How can a small helical protein grip a surface where nonpolar side chains lie among charges and exposed backbone? It has to cover the greasy patches without leaving polar groups stranded. The target here is a phage envelope protein from Legionella, possibly just one domain of it, and the binder is a 78-residue minibinder.

Target sequence: MKPSTEAIAFIKQSLDGCFNNTIIFPEHVKKLAEMGVIRYEVDLKANHIDYYFNDKTTHREEIALTQTAVNNNFDKESVQKTISAIQQQMIDYPTFLERIVAAGTQKYVVDIIAQQVIYQGMEEQLIEDFPKTEQKQSIPCE

Starting binder: GGLSAEERRRMAQYAARMMENMLILAALLENMLRRGAADDEQLERIRERLERDLAEFEPKAPDSEFVQEVRALLRRVQ

Modelled complex:
Amino acid sequence: MKPSTEAIAFIKQSLDGCFNNTIIFPEHVKKLAEMGVIRYEVDLKANHIDYYFNDKTTHREEIALTQTAVNNNFDKESVQKTISAIQQQMIDYPTFLERIVAAGTQKYVVDIIAQQVIYQGMEEQLIEDFPKTEQKQSIPCE
Amino acid sequence: GGLSAEERRRMAQYAARMMENMLILAALLENMLRRGAADDEQLERIRERLERDLAEFEPKAPDSEFVQEVRALLRRVQ
Repeated sequence: MKPSTEAIAFIKQSLDGCFNNTIIFPEHVKKLAEMGVIRYEVDLKANHIDYYFNDKTTHREEIALTQTAVNNNFDKESVQKTISAIQQQMIDYPTFLERIVAAGTQKYVVDIIAQQVIYQGMEEQLIEDFPKTEQKQSIPCE
Repeated sequence: GGLSAEERRRMAQYAARMMENMLILAALLENMLRRGAADDEQLERIRERLERDLAEFEPKAPDSEFVQEVRALLRRVQ
């Protein structure tokens, strides 16, 4: 079973909004939840996003970003500072991605049911709850 | 004294964020209800989290339209 054409079109539009800063994180995630997405995984080595639906179907979107050198050392502090920066609207989403890759992030998972974002390096990870303080400054995929 | 203006602002921001997060869970629940038979474990996880968040949120806005809407949704799940 594949996700509906409507859901896929909606995902593409919402993802475009993330990259051009017309959609913020709670709005993006709410739209995904409305379409039945329970989790999505952003693979920063392969440059794609996998969306997982509550009916166990999946959908993949390719993302085109300027790549930086892969860093096998995971710098949690640098990732945390980058998260704070995007939440405060000091940087945009492409810059956020570049910085977390430079800090050693290889993948991150947005778990919509648990309301957590899990940033994964080679051997370590950082778990962040959905934001509860800086409401104006969420960027999609945060 | 009372709460400072800065403290009131931080509390309002926290409450607004809680509301946004609860709306996300509500959207998932509504999607599962529209689709019929869903994964019962998954639905129960979402319901329990929304109930927990509602219990924390309700003292901040008792009897609000938002709280009543969330309660109505939770009754439809059970």

All structures and binding changes are computed, not measured. Each trial mutates the binder and is compared with the baseline, the best design so far.

## Trial 1

Problem: What does L23W/I46F do, placing an aromatic ring on each of the first two helices?

Solution: It is strongly disfavored by the calculation. W23 keeps leucine's contact with target K30, but F46 only grazes target I113, where isoleucine packed. Binder R34 also loses its hydrogen bond to the target E34 backbone, so the added bulk may shift the helices.

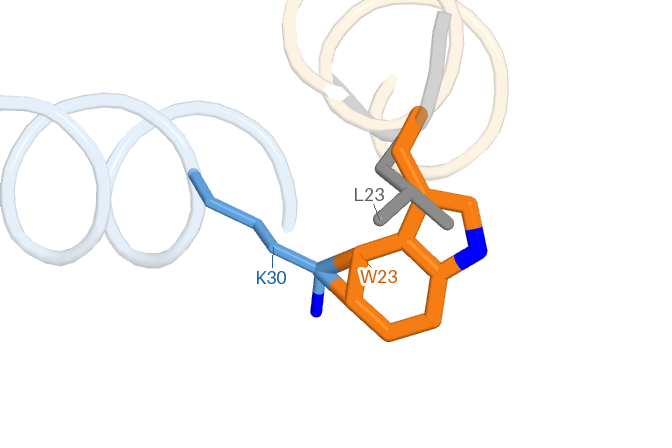
L23W beside target K30, with the old side chain gray, the new orange and target residues blue. Dashes in these pictures mark polar contacts in a single prediction; the description keeps to bonds found in a majority of the models.

## Trial 2

Problem: How does E20V/L28W, in helix 1, fare?

Solution: It is predicted to weaken binding greatly. V20 still meets target P26. L28 lay against target A33 and I112; tryptophan trades I112 for I38, N54 and I113. Its wider reach may reflect crowding, though losing the glutamate could also matter.

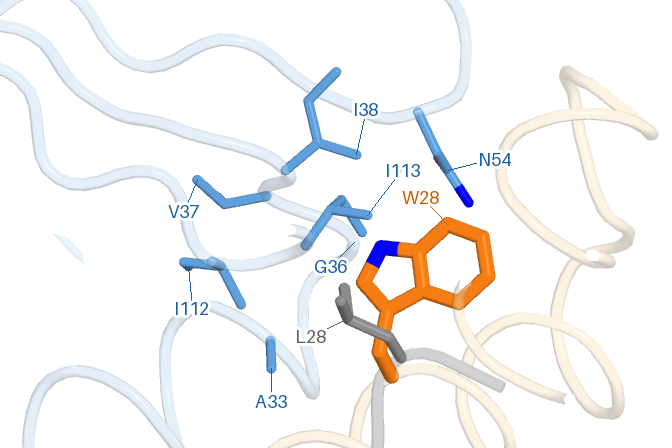
L28W among target A33, I38, N54, I112 and I113.

## Trial 3

Problem: What follows from I24M/L28F, one helical turn apart?

Solution: The predicted effect is strongly negative, and the binder cannot be placed reliably. The original pair covered target V29, K30, A33 and I112. Both replacements remain nonpolar, suggesting that shape matters here.

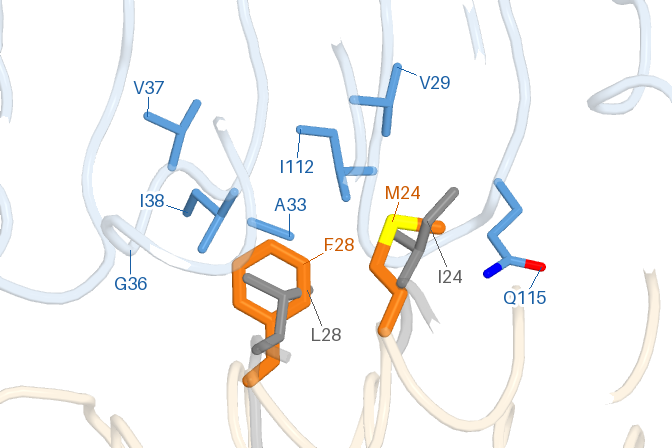
I24M/L28F near target V29, A33 and I112.

## Trial 4

Problem: What about N31D/R35L, near the end of helix 1?

Solution: The calculation disfavors it heavily. D31 keeps a hydrogen bond to target N54 but loses the one to the target E34 backbone, plausibly because aspartate lacks asparagine's donor group. Leucine cannot maintain R35's salt bridge with target D55.

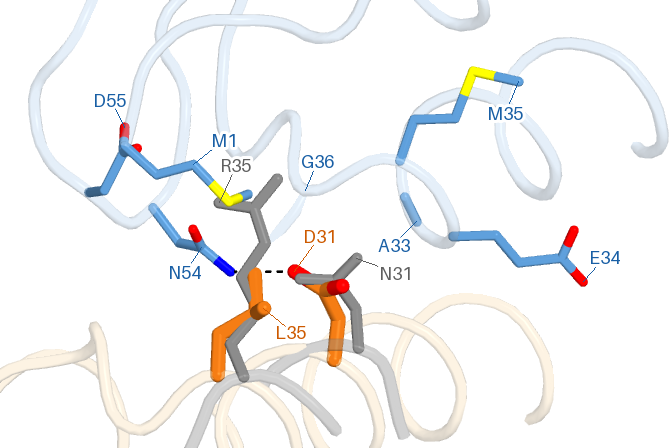
N31D/R35L near target E34, N54 and D55.

## Trial 5

Problem: How does R17Y/I46H, spanning both helices, compare?

Solution: It is predicted to weaken binding sharply, and no dependable pose emerges. R17 lay along target P131, K132 and T133, and I46 against target I113. Rigid rings may fit these spots poorly, but their separate effects are unknown.

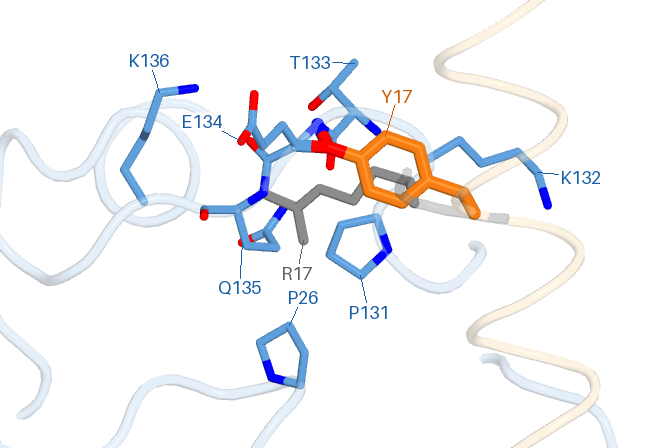
R17Y by target P131, K132 and T133.

## Trial 6

Problem: What comes of I24L/R35Q in helix 1?

Solution: The predicted effect is negative. L24 retains target V29 and K30 and adds F130, while neutral Q35 gives up the salt bridge to target D55. Either altered branching or lost charge could be responsible.

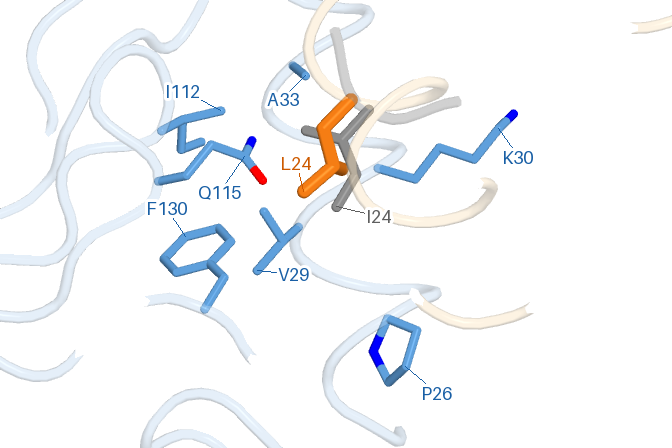
I24L with target V29, K30 and F130.

## Trial 7

Problem: What happens with R17Y/I46E, which puts an acid in helix 2?

Solution: This pair is strongly disfavored by the calculation. Of arginine's three target partners, Y17 keeps only P131. E46 hardly reaches target I113, a poor match for a carboxylate, and binder R45 loses its hold on that residue too.

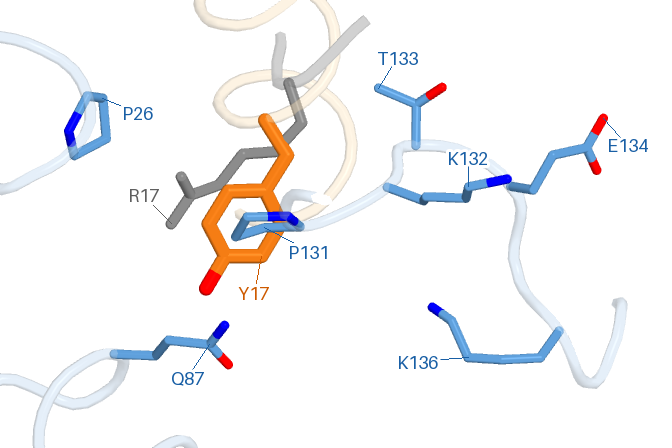
R17Y near target P131, K132 and T133.

## Trial 8

Problem: What is the effect of A38S/I46A, in the connecting loop and helix 2?

Solution: It is predicted to strengthen binding and becomes the baseline. Position 38 has no lasting target contact before or after. A46 still meets target I113, now joined by binder L25, while binder L28 gains target I38. The smaller side chain may let helix 1 settle closer, although serine's contribution cannot be separated.

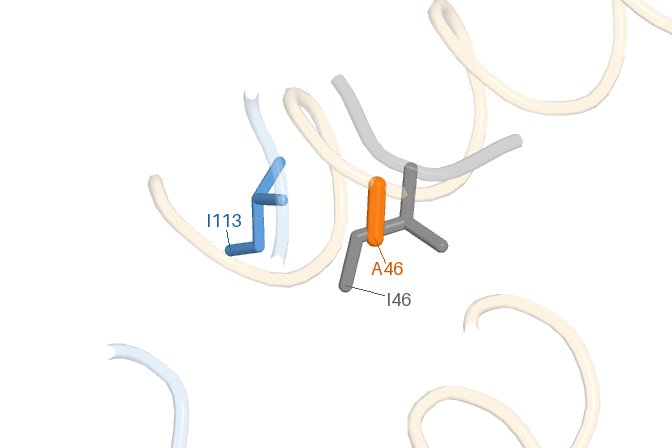
I46A beside target I113.

## Trial 9

Problem: How does the new baseline respond to I24D/L25P, midway along helix 1?

Solution: The predicted effect is severely negative, with no trustworthy placement of the binder. I24 covered target V29 and K30, and L25 target I113 and Q115. Aspartate probably brings charge into this packing, while proline tends to break helices.

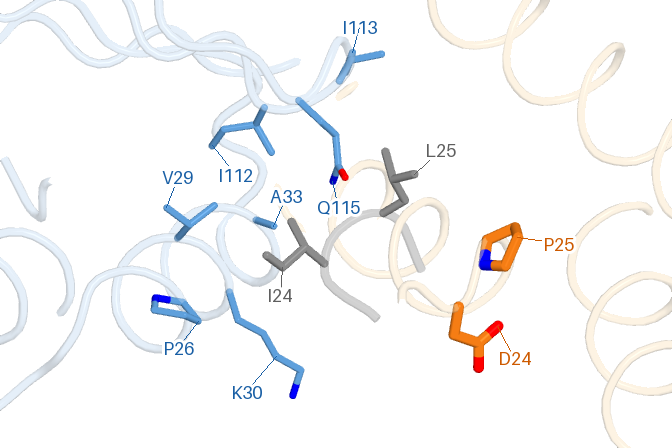
I24D/L25P, laid onto the earlier design's pose, near target V29, K30, I113 and Q115.

## Trial 10

Problem: What does Q42D/R49H do in helix 2?

Solution: It is favored by the calculation and is carried forward as the baseline. D42 keeps glutamine's contact with target I113, loses I38 and gains a salt bridge to K56. R49 sat near target K132, a like charge; mostly neutral histidine likely eases that repulsion, and its hydrogen bond moves from the backbone of target A114 to that of I113. Either mutation may drive the gain.

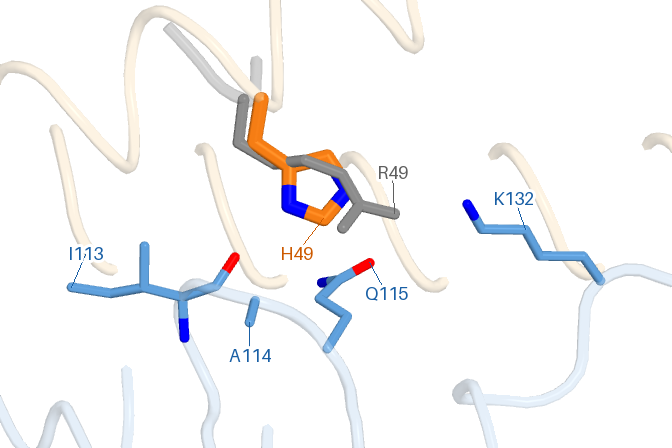
R49H with target I113, A114, Q115 and K132.

## Trial 11

Problem: What results from R17D/D40S, in helix 1 and the loop?

Solution: Predicted binding is essentially unchanged, so the baseline stays. D17 gives up arginine's packing on target P131 and Q135, keeps K132 and hydrogen-bonds to T133, perhaps an even trade. S40 drops a marginal contact with target N54.

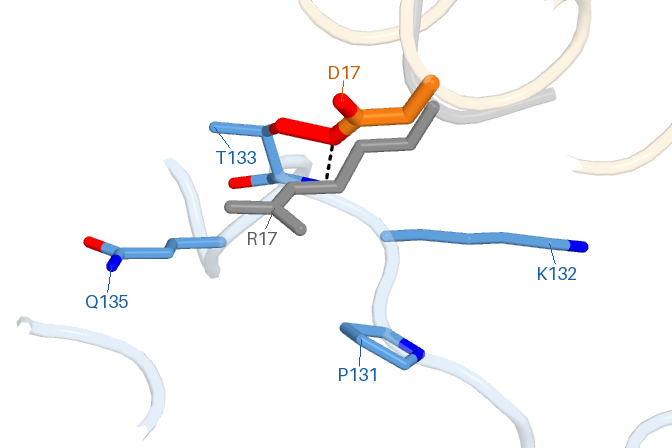
R17D near target P131, K132, T133 and Q135.

## Trial 12

Problem: How does N31F/A37M, around the end of helix 1, fare?

Solution: It is predicted to weaken binding substantially. F31 rests on target M35 and G36 but cannot make asparagine's hydrogen bonds to target E34 and N54. Binder R34 and R35 lose theirs too. M37 newly reaches target N54, apparently without compensating.

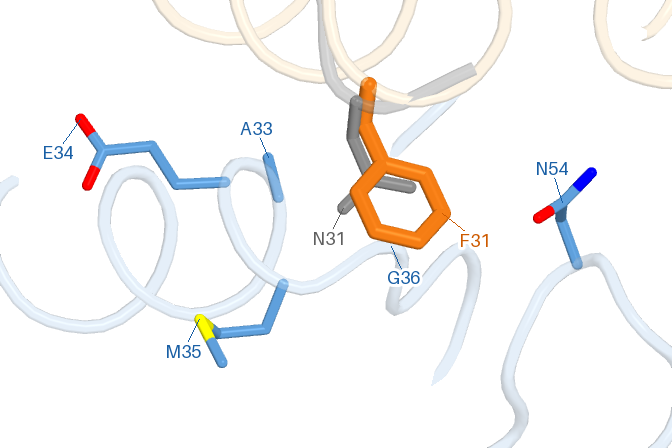
N31F among target E34, M35, G36 and N54.

## Trial 13

Problem: And E20Q/N31F, with both mutations in helix 1?

Solution: The calculation disfavors it. Q20 preserves the contact with target P26, while F31 again forfeits the same hydrogen bonds. Binder D40 and D42 now bond to target N54, possibly softening the loss. The repetition points toward F31 as the liability.

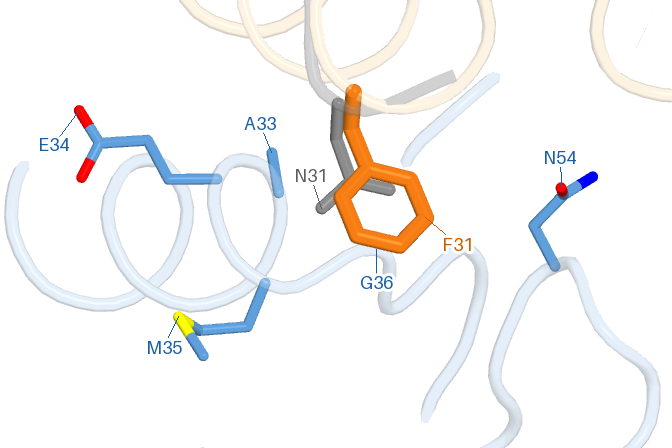
N31F facing target E34, G36 and N54.

## Trial 14

Problem: What about Y14R/D40E, in helix 1 and the loop?

Solution: The calculation is indifferent, and neither mutation is kept. Tyrosine's packing on target K132 becomes a hydrogen bond from arginine to that residue's backbone. E40 has no stable target partner. Both positions appear tolerant.

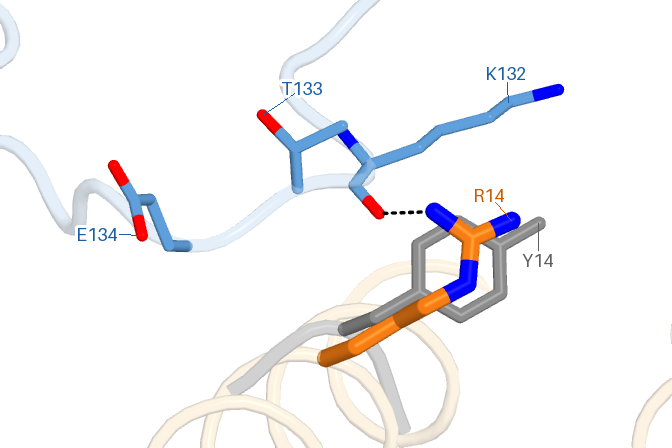
Y14R beside target K132.

## Trial 15

Problem: What follows from I24L/R45F, one mutation on each helix?

Solution: The predicted effect is large and negative. L24 again adds target F130. R45 formed a salt bridge with target D111 and lay against I113; phenylalanine loses the bridge and merely brushes I113. That loss is a plausible cause, though I24L may contribute.

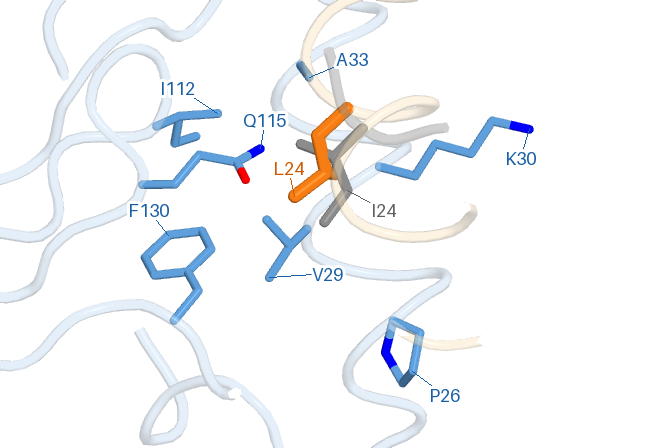
I24L near target V29, K30 and F130.

## Trial 16

Problem: How does A27S/R35K, in helix 1, compare?

Solution: The predicted effect is neutral, leaving the baseline in place. Serine is small enough to keep alanine's contacts with target A33 and E34. K35 loses arginine's contacts with target N54 and D55, suggesting that they are dispensable here.

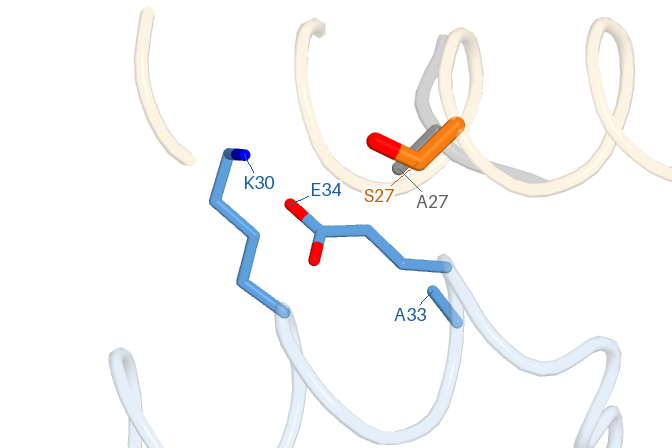
A27S against target A33 and E34.

## Trial 17

Problem: What does A5P/R35T do at opposite ends of helix 1?

Solution: Predicted binding hardly moves, and the baseline holds. Position 5 stays clear of the target, near the helix start, where proline is often tolerated. T35 only skims target N54, while binder D39 gains a salt bridge to target K56, perhaps offsetting arginine's lost contacts.

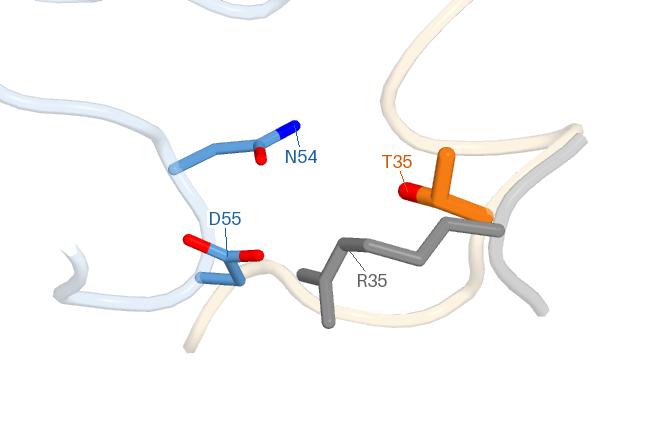
R35T near target N54 and D55.

## Trial 18

Problem: What comes of Q13L/L28T in helix 1?

Solution: It is neither favored nor disfavored by the calculation, and is not adopted. L13 loses faint contacts with target E134 and Q135. T28 turns leucine's packing on target A33, G36 and I113 into light touches around the same patch. The contacts do not explain why this costs so little.

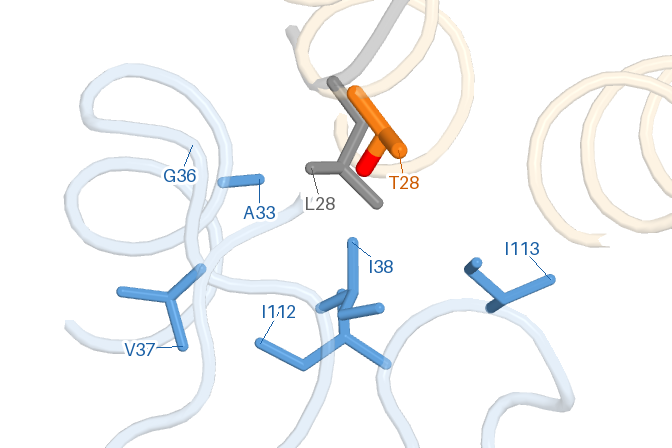
L28T among target A33, G36, I112 and I113.

## What this target wants

The best design carries A38S/Q42D/I46A/R49H, from trials 8 and 10. Its modelled interface is confident, and it is predicted to bind more strongly than the start.

Final binder: GGLSAEERRRMAQYAARMMENMLILAALLENMLRRGASDDEDLERAREHLERDLAEFEPKAPDSEFVQEVRALLRRVQ

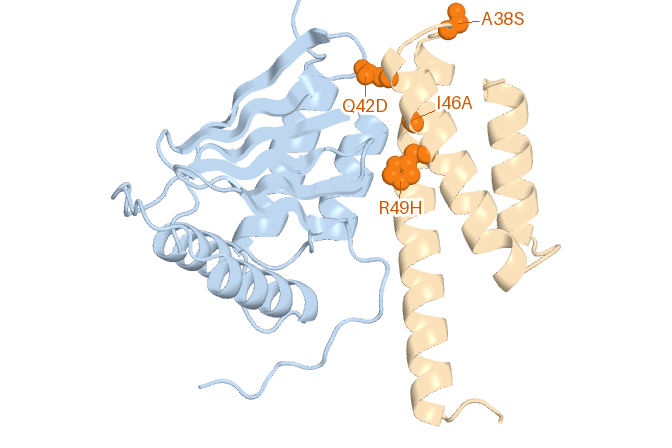
The final complex, with the target pale blue, the binder pale orange and side chains that differ from the start as orange spheres.

Because mutations came in pairs, preferences at single positions are inferences. The predictions favor a nonpolar core of binder I24, L25 and L28 over target V29, A33 and I113, with small residues at 27 and 46. Position 28 tolerates threonine, whereas every replacement tried at 24 belongs to a disfavored design.

Around that core, they favor matched polar groups: binder N31 for the target E34 backbone and N54, D42 for target K56, R45 for target D111, and H49 for the target I113 backbone. Binder positions 13, 14, 35 and 40 appear more flexible.

The predictions argue against aromatic rings at binder positions 17, 28, 31, 45 and 46, acids at 24, 31 and 46, and proline in the middle of helix 1.